Q: The target is a STAS/SEC14 domain-containing protein from Fusibacter, possibly just one domain of it: MERFKWDEINGNKVLYQDFSNLKKDEISDLLNQSHRVIEREGTKGIYVITNINAISFDRNTTKVFEEVSAQNKSYVKASALYGVGTWQKVAIETVGKLTGREFSVFKTEEEAKNWLRTINL

The starting design is a 67-residue minibinder: MTEKELDERLDKFPDSEMASGAYALALFYGKDKKVFKEAARKVIELAGKDNKEAKEIIAIFEELLKQ

Co-folded model of the target and the binder:
Amino acid sequence: MERFKWDEINGNKVLYQDFSNLKKDEISDLLNQSHRVIEREGTKGIYVITNINAISFDRNTTKVFEEVSAQNKSYVKASALYGVGTWQKVAIETVGKLTGREFSVFKTEEEAKNWLRTINL
Amino acid sequence: MTEKELDERLDKFPDSEMASGAYALALFYGKDKKVFKEAARKVIELAGKDNKEAKEIIAIFEELLKQ
Repeated sequence: MERFKWDEINGNKVLYQDFSNLKKDEISDLLNQSHRVIEREGTKGIYVITNINAISFDRNTTKVFEEVSAQNKSYVKASALYGVGTWQKVAIETVGKLTGREFSVFKTEEEAKNWLRTINL
Repeated sequence: MTEKELDERLDKFPDSEMASGAYALALFYGKDKKVFKEAARKVIELAGKDNKEAKEIIAIFEELLKQ
């Protein structure tokens, strides 16, 4: 099952990440794989769109998310996530503040893509 | 309240978007209390309160905001 897919929107390199329906013990491994995928590609200034529908965080997976977010900072210009409610949205945005990453949270994939199109203008 | 005590109180709730988010926010209680308090105020303001579990978790966060 492929959870990572490269694409291009308006000349911008985009990584799609599918973190949907993961159990807690699967999240850390996929986060580390995300870093390897980005590092192997090597392109800087990329955008990321992540599906986190039905994701479940705990203290450990949040810590790994923060660590990986920091590791990816030099590659990623901005990141959008979708498929979460208010409590997880606030947590994700807080990780962004701590890591110096820009995270934007949307309800749907289409909203995340529209955001990406507008930030180019 | 200690970080361990906060984790234990949150661990009693069934897995949900709310409980998951609250547990994630609890990380910041140990890392940076100013950051935690800002996040806690934001989620208390924005979250729906019709849910019994939401009220209970909000009460825990309100207790932490007083300290």

Where do they meet?

A: The site is mostly helical. The target's W87, V90, A91, T94 and L98 offer a largely nonpolar surface to the binder's second and third helices, with the fourth also reaching W87. Target R59, E66, E93 and K97 form salt bridges. All structures and binding changes here come from computation, not experiment.

Q: Take the starting design as the template, meaning the best so far. Swaps are always in the binder, and the residues they contact are the target's. What does A22->Y/I58->M do, where both old residues touch W87?

A: The mutant is predicted to bind much more weakly, with no reliable placement on the target. Tyrosine is far larger than alanine and may crowd the tryptophan.

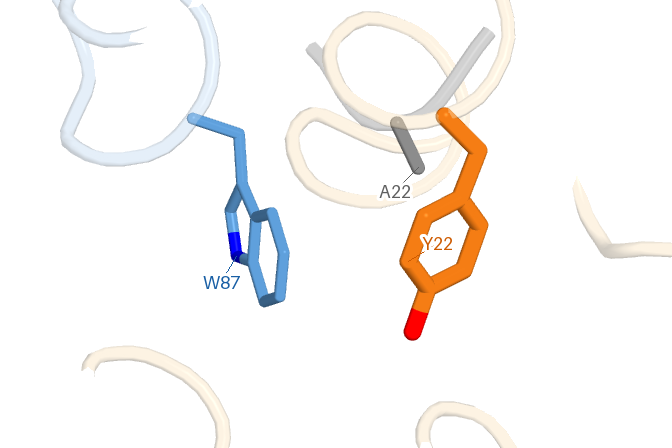
A22->Y beside target W87, with the old side chain gray, the new one orange and the target's residues blue. In every panel, a dashed line is a polar contact in that particular model; the text follows the consensus of the predictions, so the two can differ.

Q: P14->R/I57->F? Loop residue P14 has no lasting contact, while I57, in the fourth helix, rests against W87.

A: Predicted affinity is far lower, and the binding position is uncertain. A rigid ring may not fit where isoleucine does.

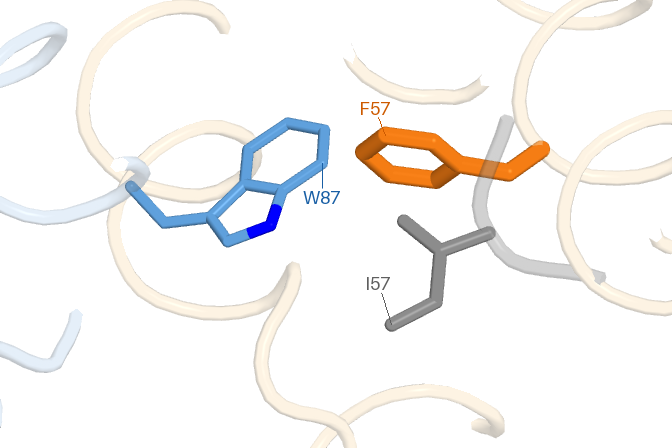
I57->F near target W87.

Q: A22->M/K42->R/F61->M? A22 and F61 touch W87, and K42 lies against V90 while pairing with E93.

A: Predicted affinity is again much lower, without a trustworthy complex. Arginine keeps the charge, so reshaping the space around W87 seems the likelier cause.

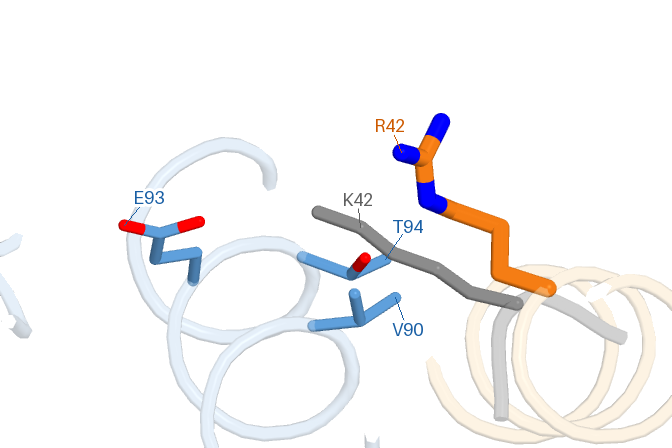
K42->R with target V90, E93 and T94.

Q: G21->S/A24->S/V43->T? G21 grazes W87, Q88 and A91; A24 meets F57 and T62; V43 meets W87 and V90.

A: This mutant is predicted to bind far more weakly and has no dependable pose. Each swap adds a hydroxyl, which is costly to bury without a hydrogen-bond partner.

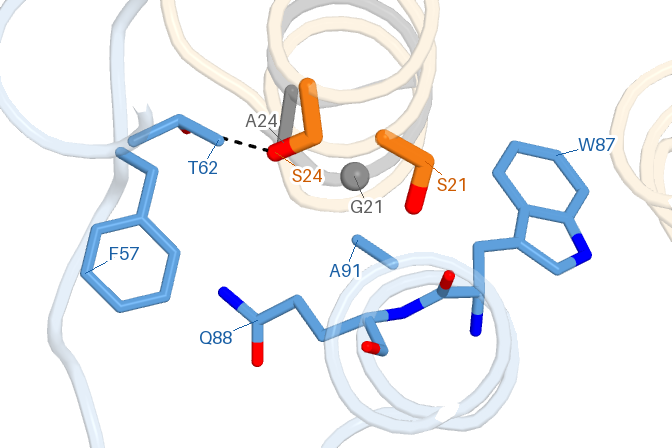
A24->S and G21->S among target F57, T62, W87, Q88 and A91.

Q: D7->N/I57->V? D7, in the first helix, forms a salt bridge with R59, and I57 touches W87.

A: Predicted affinity is about unchanged, so the template stays. N7 hydrogen-bonds to R59, and V57 still reaches W87. Binder D11 picks up a salt bridge to R59, perhaps compensating for the lost charge.

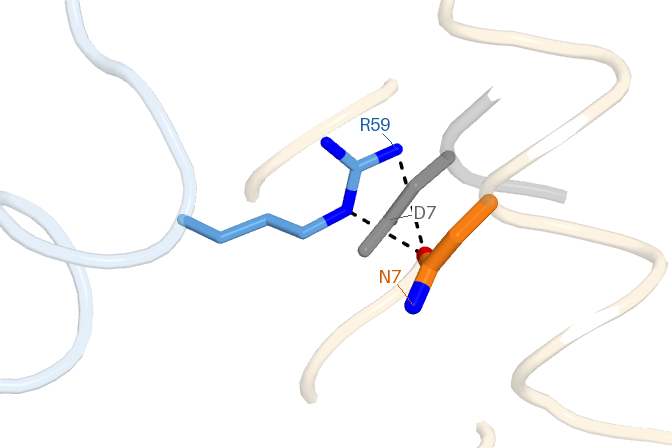
D7->N beside target R59.

Q: G21->P/I57->F? The glycine skims W87, Q88 and A91, and the isoleucine contacts W87.

A: It is predicted to bind much more weakly, with its placement unresolved. Proline can distort the second helix, though I57->F also appears in an earlier, similar loss.

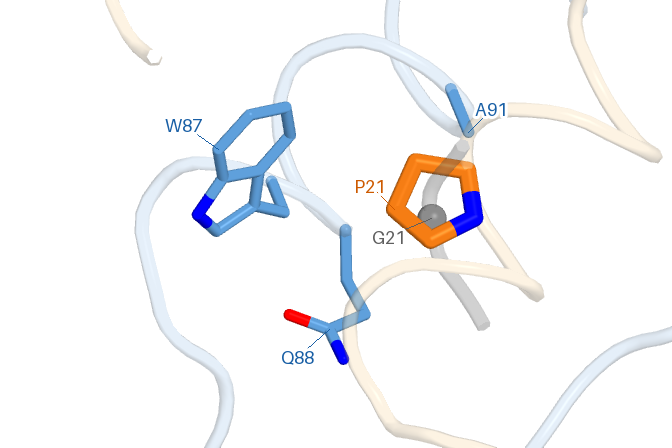
G21->P near target W87, Q88 and A91.

Q: E17->P/N51->D/F61->L? Loop residue E17 hydrogen-bonds to the backbone from G85 to Q88, N51 has no regular partner, and F61 touches W87.

A: Predicted affinity is far lower, and no convincing complex emerges. Proline cannot reproduce those hydrogen bonds and leucine offers W87 less surface, so either may contribute.

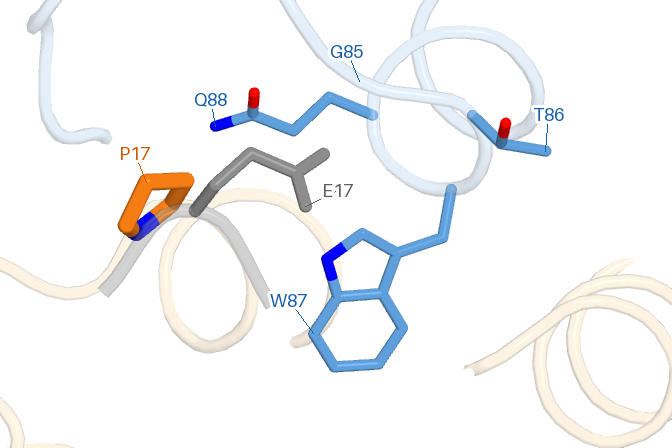
E17->P with target G85, T86, W87 and Q88.

Q: E3->P/F28->A/A54->E? E3 pairs with R59, F28 covers T94, V95 and L98, and A54, in the fourth helix, makes no stable contact.

A: The mutant is predicted to bind more tightly and becomes the template. E54 lies against W87 and hydrogen-bonds to it, plausibly a good match for the ring's NH. A28 keeps only L98. P3 lets go of R59, which binder D7 and D11 now hold. No swap can be credited alone.

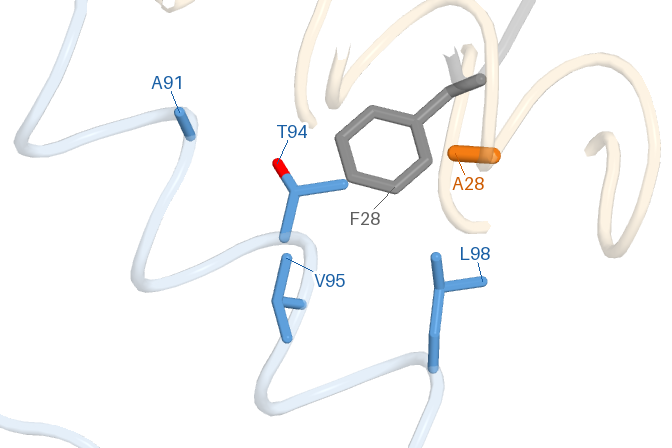
F28->A facing target A91, T94, V95 and L98.

Q: M18->L/S20->A? Both are in the second helix: M18 touches W87, and S20 sits against F57, hydrogen-bonding to its backbone.

A: This pair is predicted to bind more weakly. L18 and A20 keep their neighbors, but alanine cannot make the hydrogen bond, a possible reason.

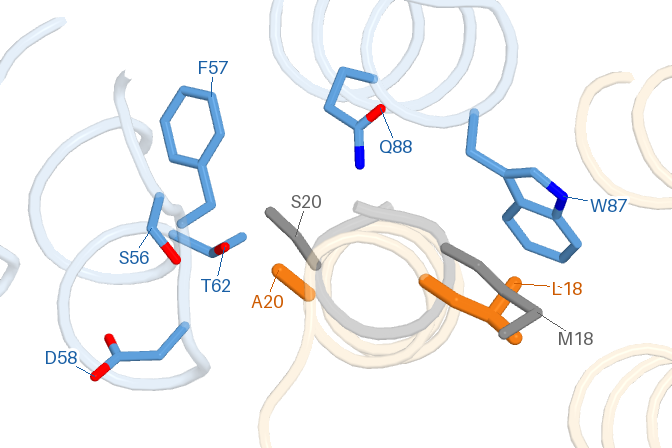
S20->A and M18->L near target F57, W87 and Q88.

Q: A28->M/A47->Q? A28 touches L98, and loop residue A47 touches W87.

A: Predicted affinity is much lower. M28 adds T94 and Q47 keeps W87, but binder Y23 loses target T62, and binder L27 loses target E66 and L98. The longer side chains may shift the second helix.

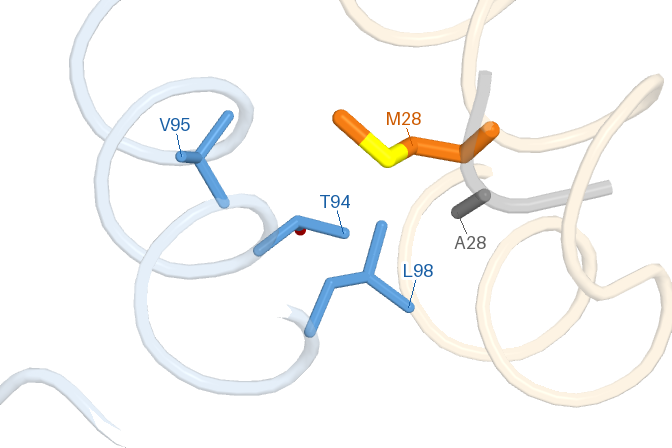
A28->M with target T94, V95 and L98.

Q: D7->I/K42->N? D7 pairs with R59 and hydrogen-bonds to it through the backbone. K42 touches V90 and pairs with E93, close to the like-charged K97.

A: Predicted affinity is essentially level, and the template stands. I7 still leans on R59, while N42 has no steady partner. Neither salt bridge looks essential, perhaps because binder D11 remains and repulsion from target K97 is relieved.

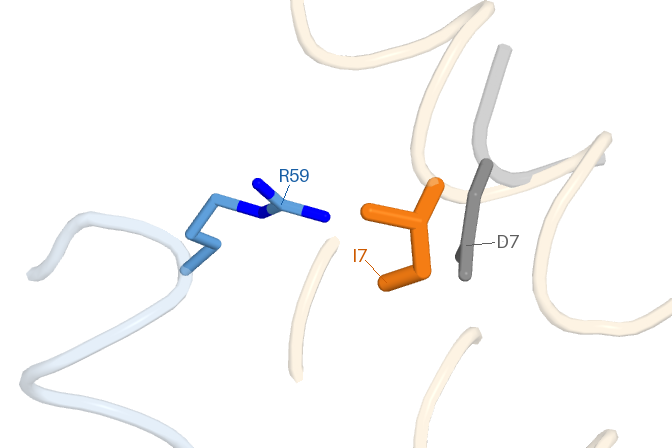
D7->I next to target R59.

Q: A22->G/A47->T/F61->L? A22 only brushes W87, while A47 and F61 sit against it.

A: The mutant is predicted to bind more weakly. G22 and T47 hardly reach W87, and L61 loses it. The tryptophan is probably less well enclosed, and glycine may loosen the helix.

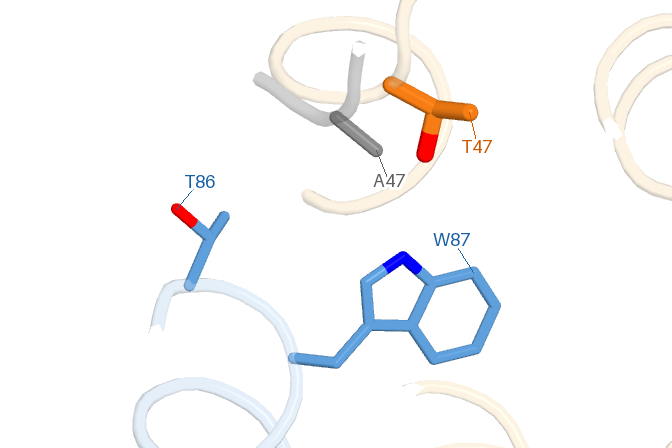
A47->T near target T86 and W87.

Q: V35->F/V43->I/L46->Y, all in the third helix? V35 meets K97 and L98, V43 meets W87 and V90, and L46 grazes T86.

A: Predicted affinity is far lower. F35 trades L98 for T94, I43 keeps its partners, and Y46 finds none. Binder E38 loses its salt bridge to target K97, suggesting that the added bulk displaces this helix.

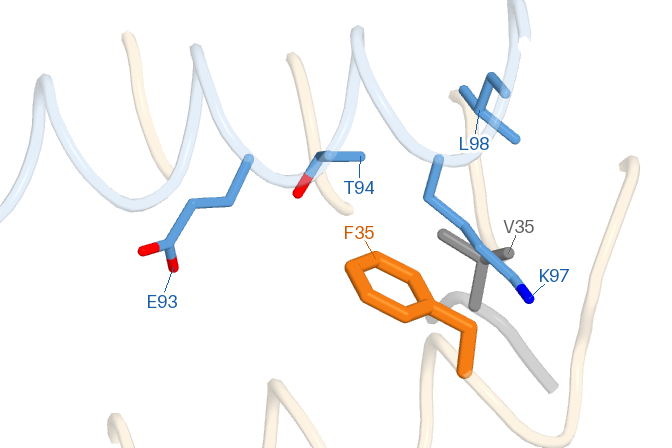
V35->F among target E93, T94, K97 and L98.

Q: P14->R/I58->A? P14 has no lasting contact, and I58, in the fourth helix, touches W87.

A: Predicted affinity is higher, and this mutant is the new template. R14 only skims target K24, and A58 leaves W87, yet binder G21 gains a backbone-to-backbone hydrogen bond with that tryptophan. Trimming position 58 may let it settle differently. The result also points to I57->F as the likelier problem in the earlier P14->R mutant.

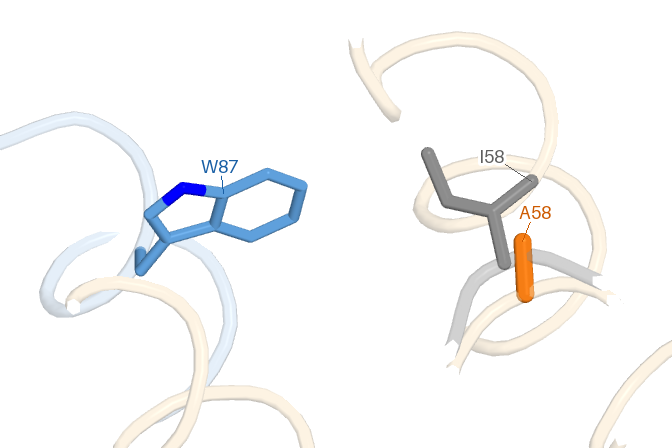
I58->A beside target W87.

Q: A24->Y/L25->P? Binder A24 now rests on A91 and T94, while L25 brushes V90 and T94.

A: It is predicted to bind much more weakly. Y24 reaches F57, T62 and A91, P25 has no stable contact, and binder G21 loses its hydrogen bond. A large ring beside a mid-helix proline probably disturbs the fit.

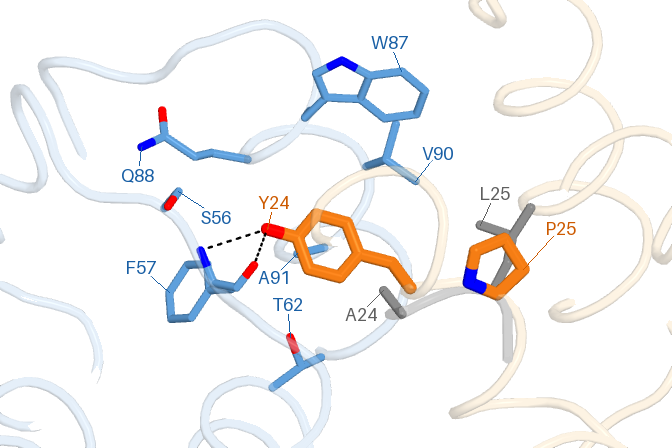
A24->Y and L25->P near target F57, T62, V90 and A91.

Q: M18->L/G21->A? M18 contacts W87, and G21 has that backbone hydrogen bond to it.

A: This mutant is predicted to bind more tightly and takes over as the template. L18 keeps W87, and A21 nestles against W87 and V90 in place of the hydrogen bond. Its methyl may fill a small gap while steadying the helix. M18->L also appears in a mutant with lower predicted affinity, which hints at A21 as the helpful swap without proving it.

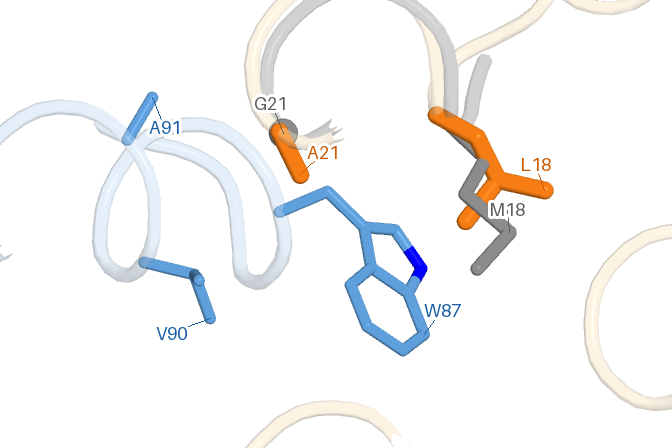
G21->A and M18->L with target W87, V90 and A91.

Q: D11->E/A39->V? D11 pairs with R59, and A39, in the third helix, touches T94.

A: Predicted affinity is lower. E11 keeps the salt bridge, and V39 touches both T94 and K97, so the contacts don't explain it. Branched valine may suit this helical position less well.

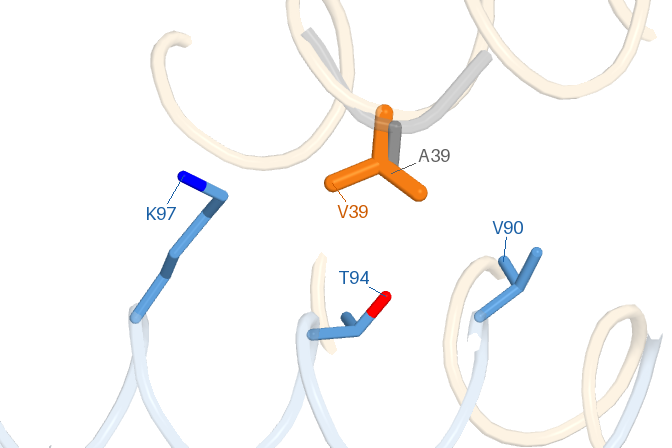
A39->V facing target V90, T94 and K97.

Q: E17->F/A21->S/D32->E? E17 now only grazes W87, A21 meets W87 and V90, and loop residue D32 brushes L98.

A: The mutant is predicted to bind far more weakly. F17 skims Q88 and E32 lies against L98. S21 hydrogen-bonds to the backbone of W87 and Q88 but gives up V90, and binder E54 loses its hydrogen bond to W87. Both mutants with serine at 21 fare badly, suggesting a nonpolar preference, though each carries other swaps.

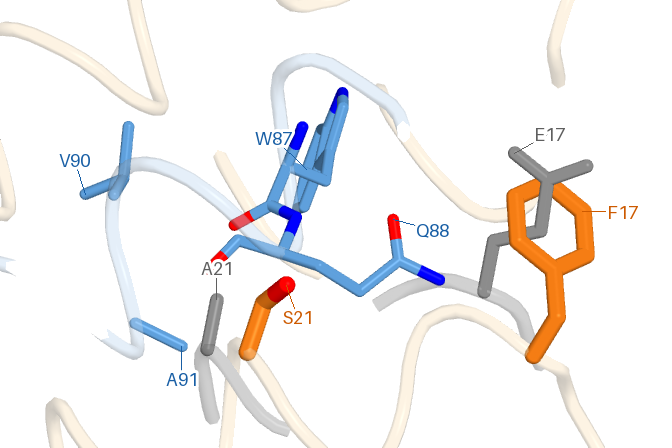
A21->S and E17->F among target W87, Q88, V90 and A91.

Q: S20->E/Y23->D? S20 touches Q88, and Y23 spreads across D58, R59 and T62.

A: Predicted affinity is much lower. E20 hydrogen-bonds to the backbone of target F57, and D23 pairs with R59 but loses D58 and T62. The salt bridge probably cannot replace the ring's broad contact, and both new acids may sit uncomfortably near target D58.

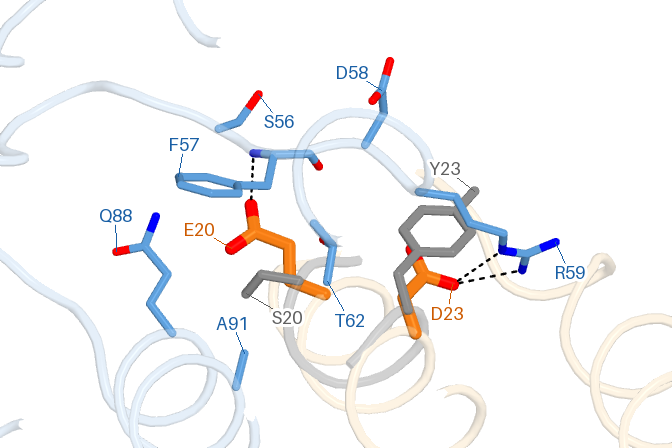
S20->E and Y23->D near target F57, D58, R59, T62 and Q88.

Q: Which design is best overall?

A: The template carrying E3->P/P14->R/M18->L/G21->A/F28->A/A54->E/I58->A, which is predicted to bind much more tightly than the start, with a confidently modelled interface: MTPKELDERLDKFRDSELASAAYALALAYGKDKKVFKEAARKVIELAGKDNKEEKEIAAIFEELLKQ

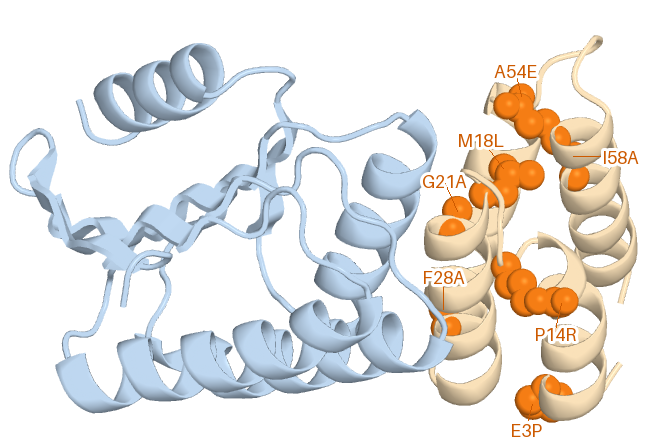
The whole final complex, with the target pale blue, the binder pale orange and side chains that differ from the start as orange spheres.

Q: What does this target want from a binder?

A: The predictions favor a snug, mostly nonpolar surround for target W87, supplied by binder L18, A21, V43 and L46, with E54 adding a hydrogen bond. Along target V90, A91, T94 and L98, they favor small side chains: alanine at binder 21, 24, 28 and 39, and valine at 35. Binder Y23 gives broad cover to target D58, R59 and T62, with a small serine at 20 and L27 against target K63 and E66.

Charges suit the edges, where binder D7 and D11 pair with target R59, binder K31 with target E66, and binder E38 with target K97, though D7 appears replaceable.

The predictions disfavor extra bulk at binder 22, 24, 28, 35 and 57, hydroxyls facing the nonpolar patch, proline in the second helix, and acids at 20 and 23. Since every mutant combines swaps, these are patterns rather than proven single-residue effects.